# Nanobody edits at the surface of a Sphingopyxis DUF1971 protein

The target was a DUF1971 domain-containing protein from Sphingopyxis: MLIADRGPPLPTGAAAYRQIGPFAAAEIPAGLLREHRLKPGAWGLLHVVTGAIRFRWDDASGGARRIAAGDTMLIPPGVPHHLEPEGPVTITIEFRALTASA

The starting nanobody (VHH), and first lead, was: QVQLQESGGGLVQPGGSLRLSCAASGFTYDYPFQSWVRQAPGEGREWVSDILRSNGSTFYADSVKGRFTIARDNVKNTLYLLMDSLKSDDTAVYYCARIKSFDSPPDDEDDHWGQGTQVTVSS

A model of the two together, with the target as the first chain:
Amino acid sequence: MLIADRGPPLPTGAAAYRQIGPFAAAEIPAGLLREHRLKPGAWGLLHVVTGAIRFRWDDASGGARRIAAGDTMLIPPGVPHHLEPEGPVTITIEFRALTASA
Amino acid sequence: QVQLQESGGGLVQPGGSLRLSCAASGFTYDYPFQSWVRQAPGEGREWVSDILRSNGSTFYADSVKGRFTIARDNVKNTLYLLMDSLKSDDTAVYYCARIKSFDSPPDDEDDHWGQGTQVTVSS
């Protein structure tokens, strides 16, 4: 299930340009466990393959969501967030963008 | 300042093997990924492989998975790409990189790139 807590939505025609993972909980890079944000024009698709992980928004509205196997979190450009592992999990992250043409 | 120099490219027949090397000098602690990217003639850059500096985890584009192996030698400060079962579609300039952001595009100005080494697979 795709979860879209923040906008802007993924643009029609956005293409995958990079994928990282799979990461087990102990393999998740520390930079993802601290507040960070995506570059302008980049969307992330956080896919939980097994287990579950807590996703936390670090913007003014805040909030957290438990993301379980089979779920995908949409991460829009520029919105601060981080991951909080709470037990066994495997995740992948796919990045999408529009082609940089007029 | 990080300096990166690729070597090991060349002309090889289909099914052949090559090993690319990327010698690095300078400080790299701020760069979580060591990576290979390639650019075929008339095409954009394509991610090939990453190694995560912190724990050595490796990632591969689907197009090279099972054929290419990324490896590093921290004593020599050198990154390798071992390429087996080469195909004509692998013909490209190969760039090594140190990547700061997880979502970096394959030409991001905030990352450090080598000058590239040519691999040509000729039938």

The site combined strand residues (target Tyr17, Arg18, Ile20 and Phe95), helical residues (target Glu27, Gly31 and Leu32) and loops carrying target Phe23, Pro29, Leu38 and Lys39. The nanobody met it mainly through two binding loops, CDR2 and CDR3. Residues below belong to the nanobody unless marked as the target's.

Every structure and every verdict on binding came from prediction, not measurement.

## Phe59Glu

Phe59 in CDR2 rested against target Gly21 and Phe23. The predicted effect of glutamate here was strongly negative, and no reliable complex emerged. A charged group was probably a poor substitute for a ring on this nonpolar patch.

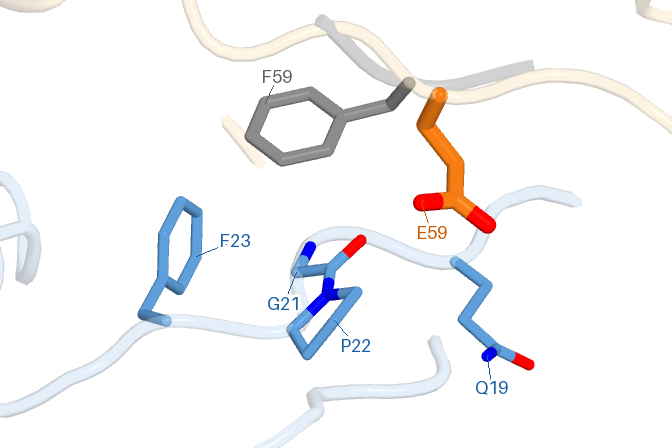
Phe59Glu near target Gly21 and Phe23, with the old side chain gray, the new one orange and target residues blue. Only one of the repeated predictions is pictured each time, with dashes for its possible hydrogen bonds; a bond that most other predictions lack is treated as absent in the text.

## Ile99Leu + Ser101Thr + Ser104Asp

In CDR3, Ile99 grazed target Arg18, Ser101 made a backbone hydrogen bond to it, and Ser104 brushed target Tyr17, Arg18 and Lys39. The calculation heavily disfavored this mutant and gave no dependable pose. Altered branching or added charge may have disturbed the loop, but no single edit could be blamed.

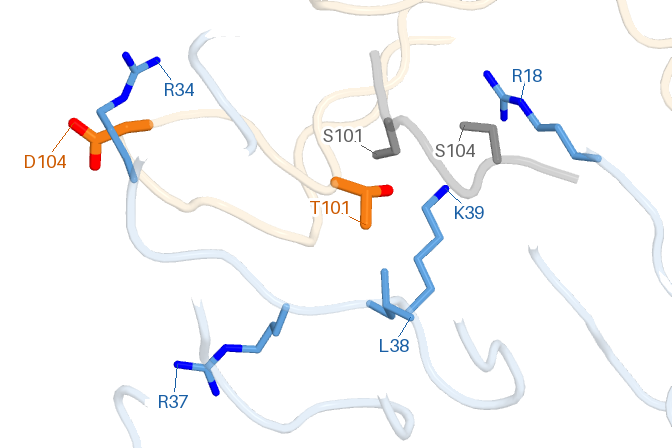
Ser101Thr + Ser104Asp near target Arg18, Arg37 and Lys39.

## Asp103Glu

Asp103 in CDR3 nestled against target Leu38, Lys39 and Phe95. It hydrogen-bonded to the backbone of that lysine and, through its own backbone, to target Tyr17. Glutamate was predicted to be severely damaging, leaving no credible binding mode. Since the charge was unchanged, the extra methylene probably spoiled a close fit.

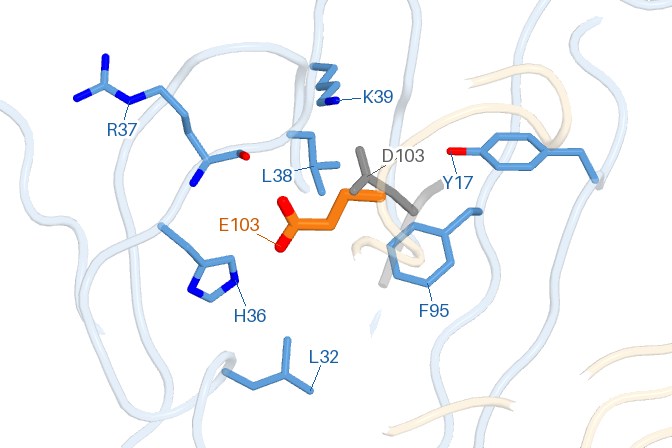
Asp103Glu among target Tyr17, Leu38, Lys39 and Phe95.

## Ile99Glu

This edit put an acid where Ile99 lightly touched target Arg18. It was strongly disfavored, and the nanobody could not be placed reliably. The faint original contact did not explain this; isoleucine may have supported the base of CDR3.

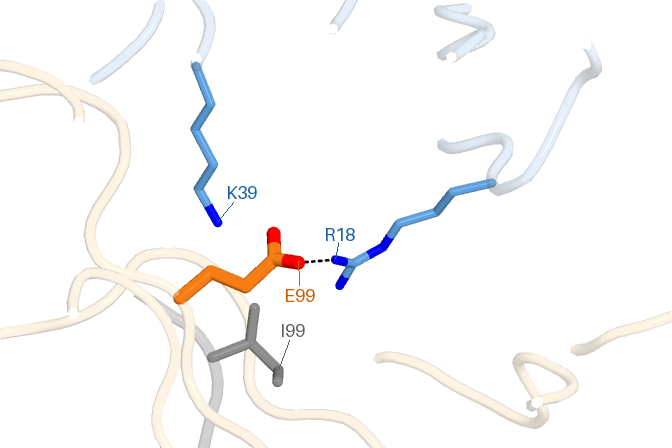
Ile99Glu with target Arg18 and Lys39.

## Asp50Thr

Asp50 in CDR2 formed a salt bridge with target Arg18. Threonine had a large negative predicted effect, with no trustworthy pose. Loss of the charge pair was the likely cause.

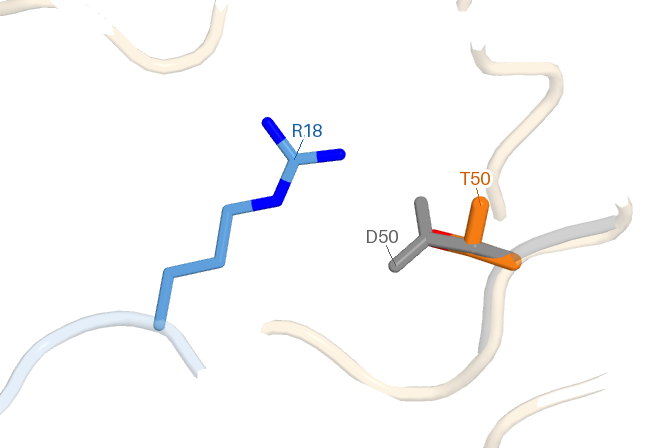
Asp50Thr near target Arg18, overlaid on the earlier pose.

## Pro105Arg

Pro105 in CDR3 only skimmed target Tyr17. Arginine was predicted to be highly advantageous, and this mutant became the current lead. Arg105 packed against the tyrosine, although Asp110 lost its salt bridge to target Lys39. The long side chain and flat guanidinium group plausibly covered the ring better, and removing proline may also have relaxed the loop.

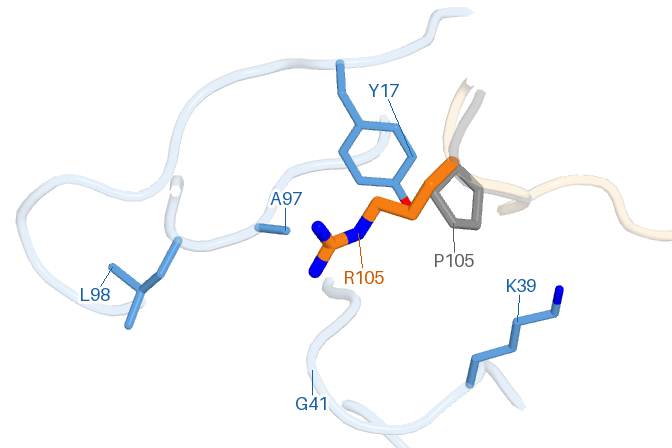
Pro105Arg with target Tyr17, Lys39 and Leu98.

## Tyr29Phe

Tyr29 in CDR1 had no consistent target contact. Removing its hydroxyl was disfavored by the calculation. Phenylalanine made no lasting contact either, so the interface offered no explanation.

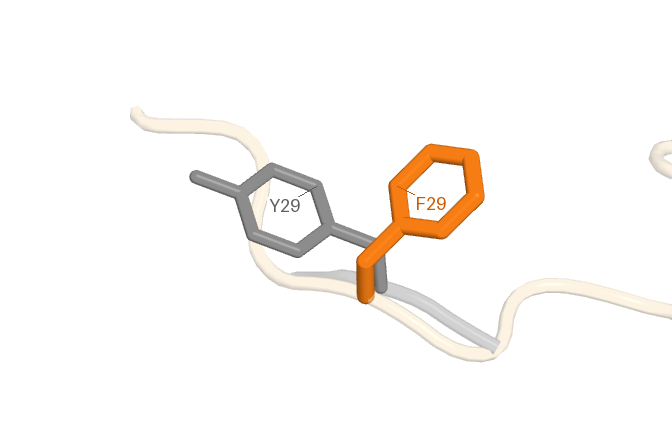
Tyr29Phe, with no target residue close enough to draw.

## Phe33Arg + Asn55Ser + Arg105Phe

Phe33 in CDR1 lay against target Ile20, Asn55 in CDR2 hydrogen-bonded to the backbone of target Glu27, and Arg105 covered target Tyr17. The combined predicted effect was sharply negative, with no convincing complex. A charge beside target Ile20 or the loss of Arg105 could have been responsible, but the edits were not separated.

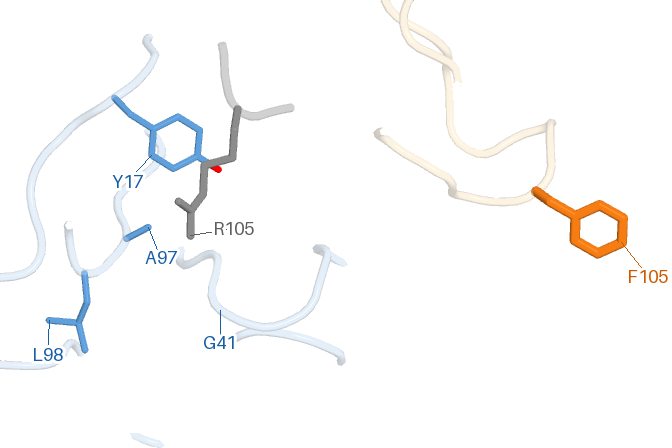
Arg105Phe near target Tyr17 and Leu98, overlaid on the earlier pose.

## Ile99Glu + Phe102Glu + Asp103Tyr

Ile99 bordered target Arg18, and Asp103 fitted against target Leu38, Lys39 and Phe95. Phe102 made a backbone hydrogen bond to target Arg18 and occupied a hydrophobic patch formed by target Ile20, Pro29, Gly31, Leu32 and Phe95. The mutant was predicted to be very damaging and yielded no reliable pose. Ile99Glu had already been costly alone, and an acid in the hydrophobic patch probably added to the trouble.

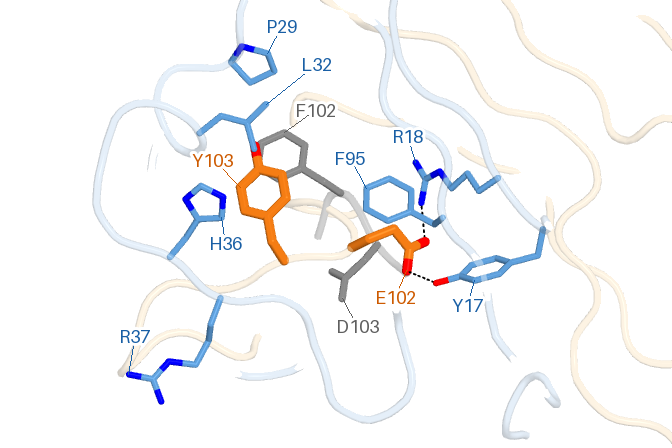
Phe102Glu + Asp103Tyr among target Tyr17, Pro29, Leu32 and Phe95.

## Leu52Lys + Ser101Lys + Phe102Arg

Leu52 in CDR2 touched target Pro29, Ser101 bonded to target Arg18, and Phe102 covered the hydrophobic patch. The calculation strongly disfavored the set, leaving the binding mode uncertain. Putting charges in place of nonpolar contacts, near an already basic stretch of target, was a plausible cause.

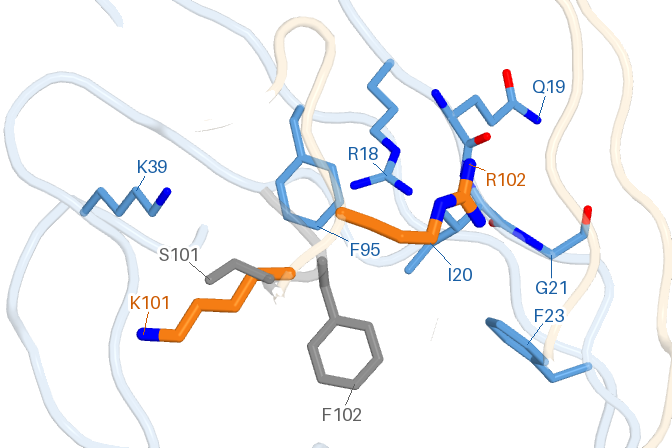
Ser101Lys + Phe102Arg near target Arg18, Ile20 and Phe95, overlaid on the earlier pose.

## Thr28Asp

Thr28 in CDR1 had no stable partner on the target. Aspartate was predicted to be tolerated, with essentially no change, and was not kept. It also stayed out of the interface, and Phe59 lost a contact with target Ile20 at no apparent net cost.

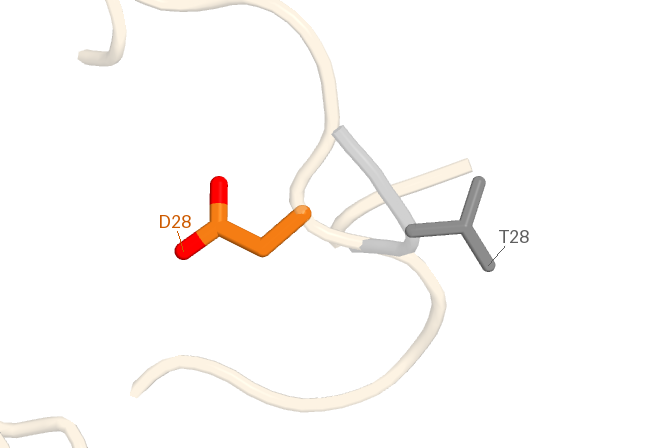
Thr28Asp, with the earlier binder overlaid on the new pose and no target residue in range.

## Asn55Asp + Ser101Arg + Phe102Ser

Asn55 bonded to the backbone of target Glu27, while Ser101 and Phe102 held target Arg18 through their backbones, with the Phe102 ring on the hydrophobic patch. The predicted effect was roughly neutral, and the current lead stayed.

Ser102 kept the backbone bond but packed only against target Phe95. Arg101 lay along target Lys39, despite their shared charge, and hydrogen-bonded to the backbone of target Arg37. Asp55 sat near the similarly charged target Glu27. The new arginine contacts may have offset the lost ring and the repulsions. In this combination, at least, Phe102 was replaceable.

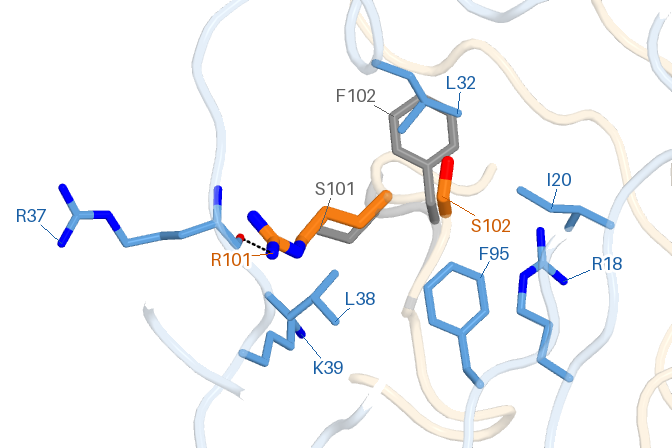
Ser101Arg + Phe102Ser with target Arg18, Arg37, Lys39 and Phe95.

## Asp50Tyr + Phe102Ala + Asp103Trp

Asp50 paired with target Arg18, Phe102 filled the hydrophobic patch, and Asp103 bonded to the backbone of target Lys39. Replacing all three was predicted to be highly damaging, and no clear pose remained. Both aspartates had proved sensitive to milder edits, so bulky rings there could have been enough, whatever alanine contributed.

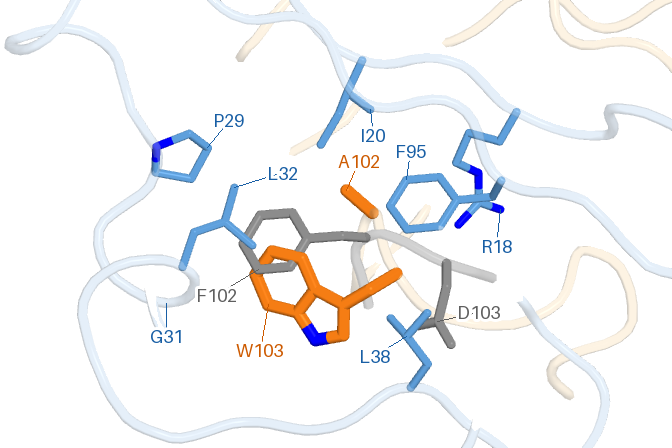
Phe102Ala + Asp103Trp among target Ile20, Leu32, Leu38 and Phe95.

## Phe59Asn + Ile99Asp + Pro106Gln

In the current lead, Phe59 lay over target Ile20, Gly21 and Phe23. Ile99 just reached target Arg18, and Pro106 in CDR3 brushed target Tyr17. This mutant was heavily disfavored and could not be positioned with confidence. The result echoed the glutamate edits at 59 and 99, suggesting a preference for nonpolar side chains there.

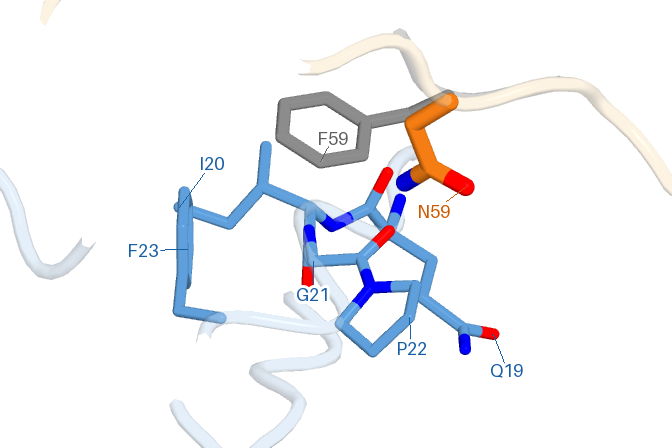
Phe59Asn near target Ile20, Gly21 and Phe23, overlaid on the earlier pose.

## Pro32Ile

Pro32 in CDR1 made no persistent target contact. The predicted effect of isoleucine was positive, and it joined Arg105 in the current lead. Ile32 gained no steady contact, while the Asn55 and Ser101 hydrogen bonds and the Phe59 contact with target Ile20 disappeared. The contacts did not explain the gain; a change in loop shape was one possibility.

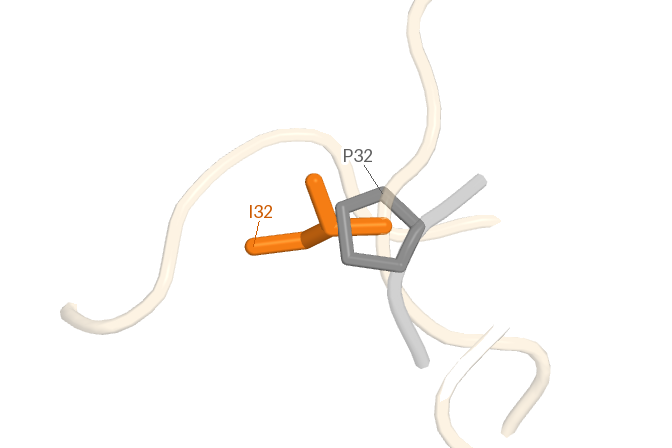
Pro32Ile, with no target residue near enough to show.

## Tyr29Phe + Ser57Lys + Glu109Pro

None of these residues, in CDR1, CDR2 and CDR3 respectively, had engaged the target steadily. The calculation favored the mutant, and all three edits were kept. Lys57 packed against target Glu27, formed a salt bridge with it and hydrogen-bonded to the backbone of target Pro22. Phe29 and Pro109 found no regular partners. With Tyr29Phe disfavored alone in an earlier lead, Lys57 was the likeliest contributor, though it was never isolated.

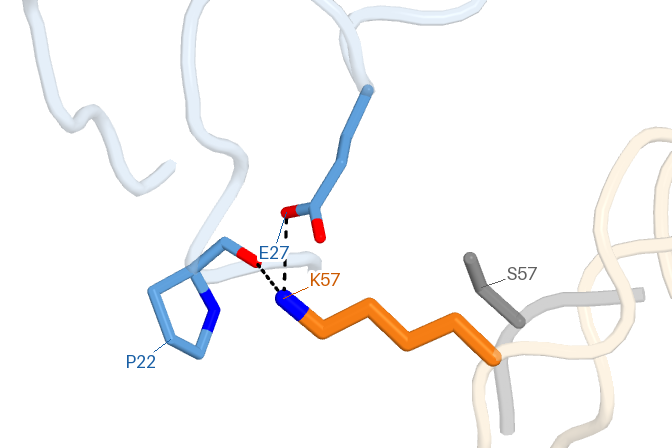
Ser57Lys with target Pro22 and Glu27.

## The best design and what the predictions favored

The best design carried Tyr29Phe + Pro32Ile + Ser57Lys + Pro105Arg + Glu109Pro: QVQLQESGGGLVQPGGSLRLSCAASGFTFDYIFQSWVRQAPGEGREWVSDILRSNGKTFYADSVKGRFTIARDNVKNTLYLLMDSLKSDDTAVYYCARIKSFDSRPDDPDDHWGQGTQVTVSS

It was strongly favored over the start, with a confidently modelled interface. Framework Trp47 lay against target Arg18 and bonded to the backbone of target Tyr17, and the Asp110 salt bridge was present again.

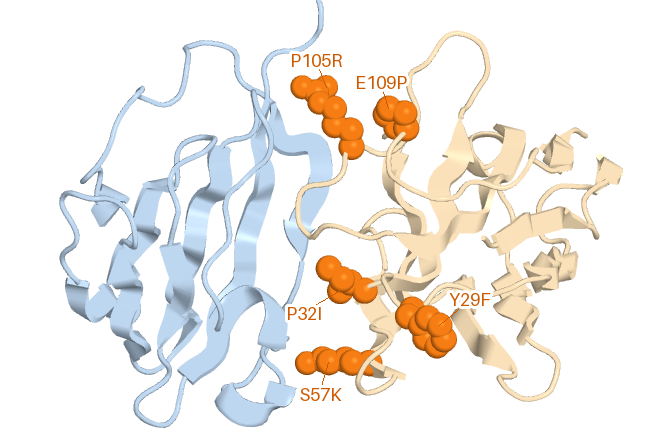
The final complex, with the target pale blue, the binder pale orange and side chains that differ from the start as orange spheres.

Against this target, the predictions favored aspartates facing the basic residues: Asp50 at target Arg18, and Asp103 fitted to the backbone of target Lys39. Asp108 and Asp110 also paired with that lysine, though neither was varied. Long basic side chains suited two other spots, with Arg105 on target Tyr17 and, less certainly, Lys57 at target Glu27.

Nonpolar packing came from Phe33 on target Ile20, Leu52 on target Pro29, Phe59 on target Gly21 and Phe23, and Phe102 on the patch around target Leu32 and Phe95. Of these, only Phe59 was tested alone, and losing Phe102 was tolerated only as serine alongside Arg101 and Asp55. Outside the main contacts, the calculations preferred isoleucine at 32 and 99.

The predictions argued against removing the charge at 50, lengthening Asp103 or placing acids at 59 and 99. On the weaker evidence of combined edits, they also disfavored charges at 33, 52 and 102, which faced the target's hydrophobic surface.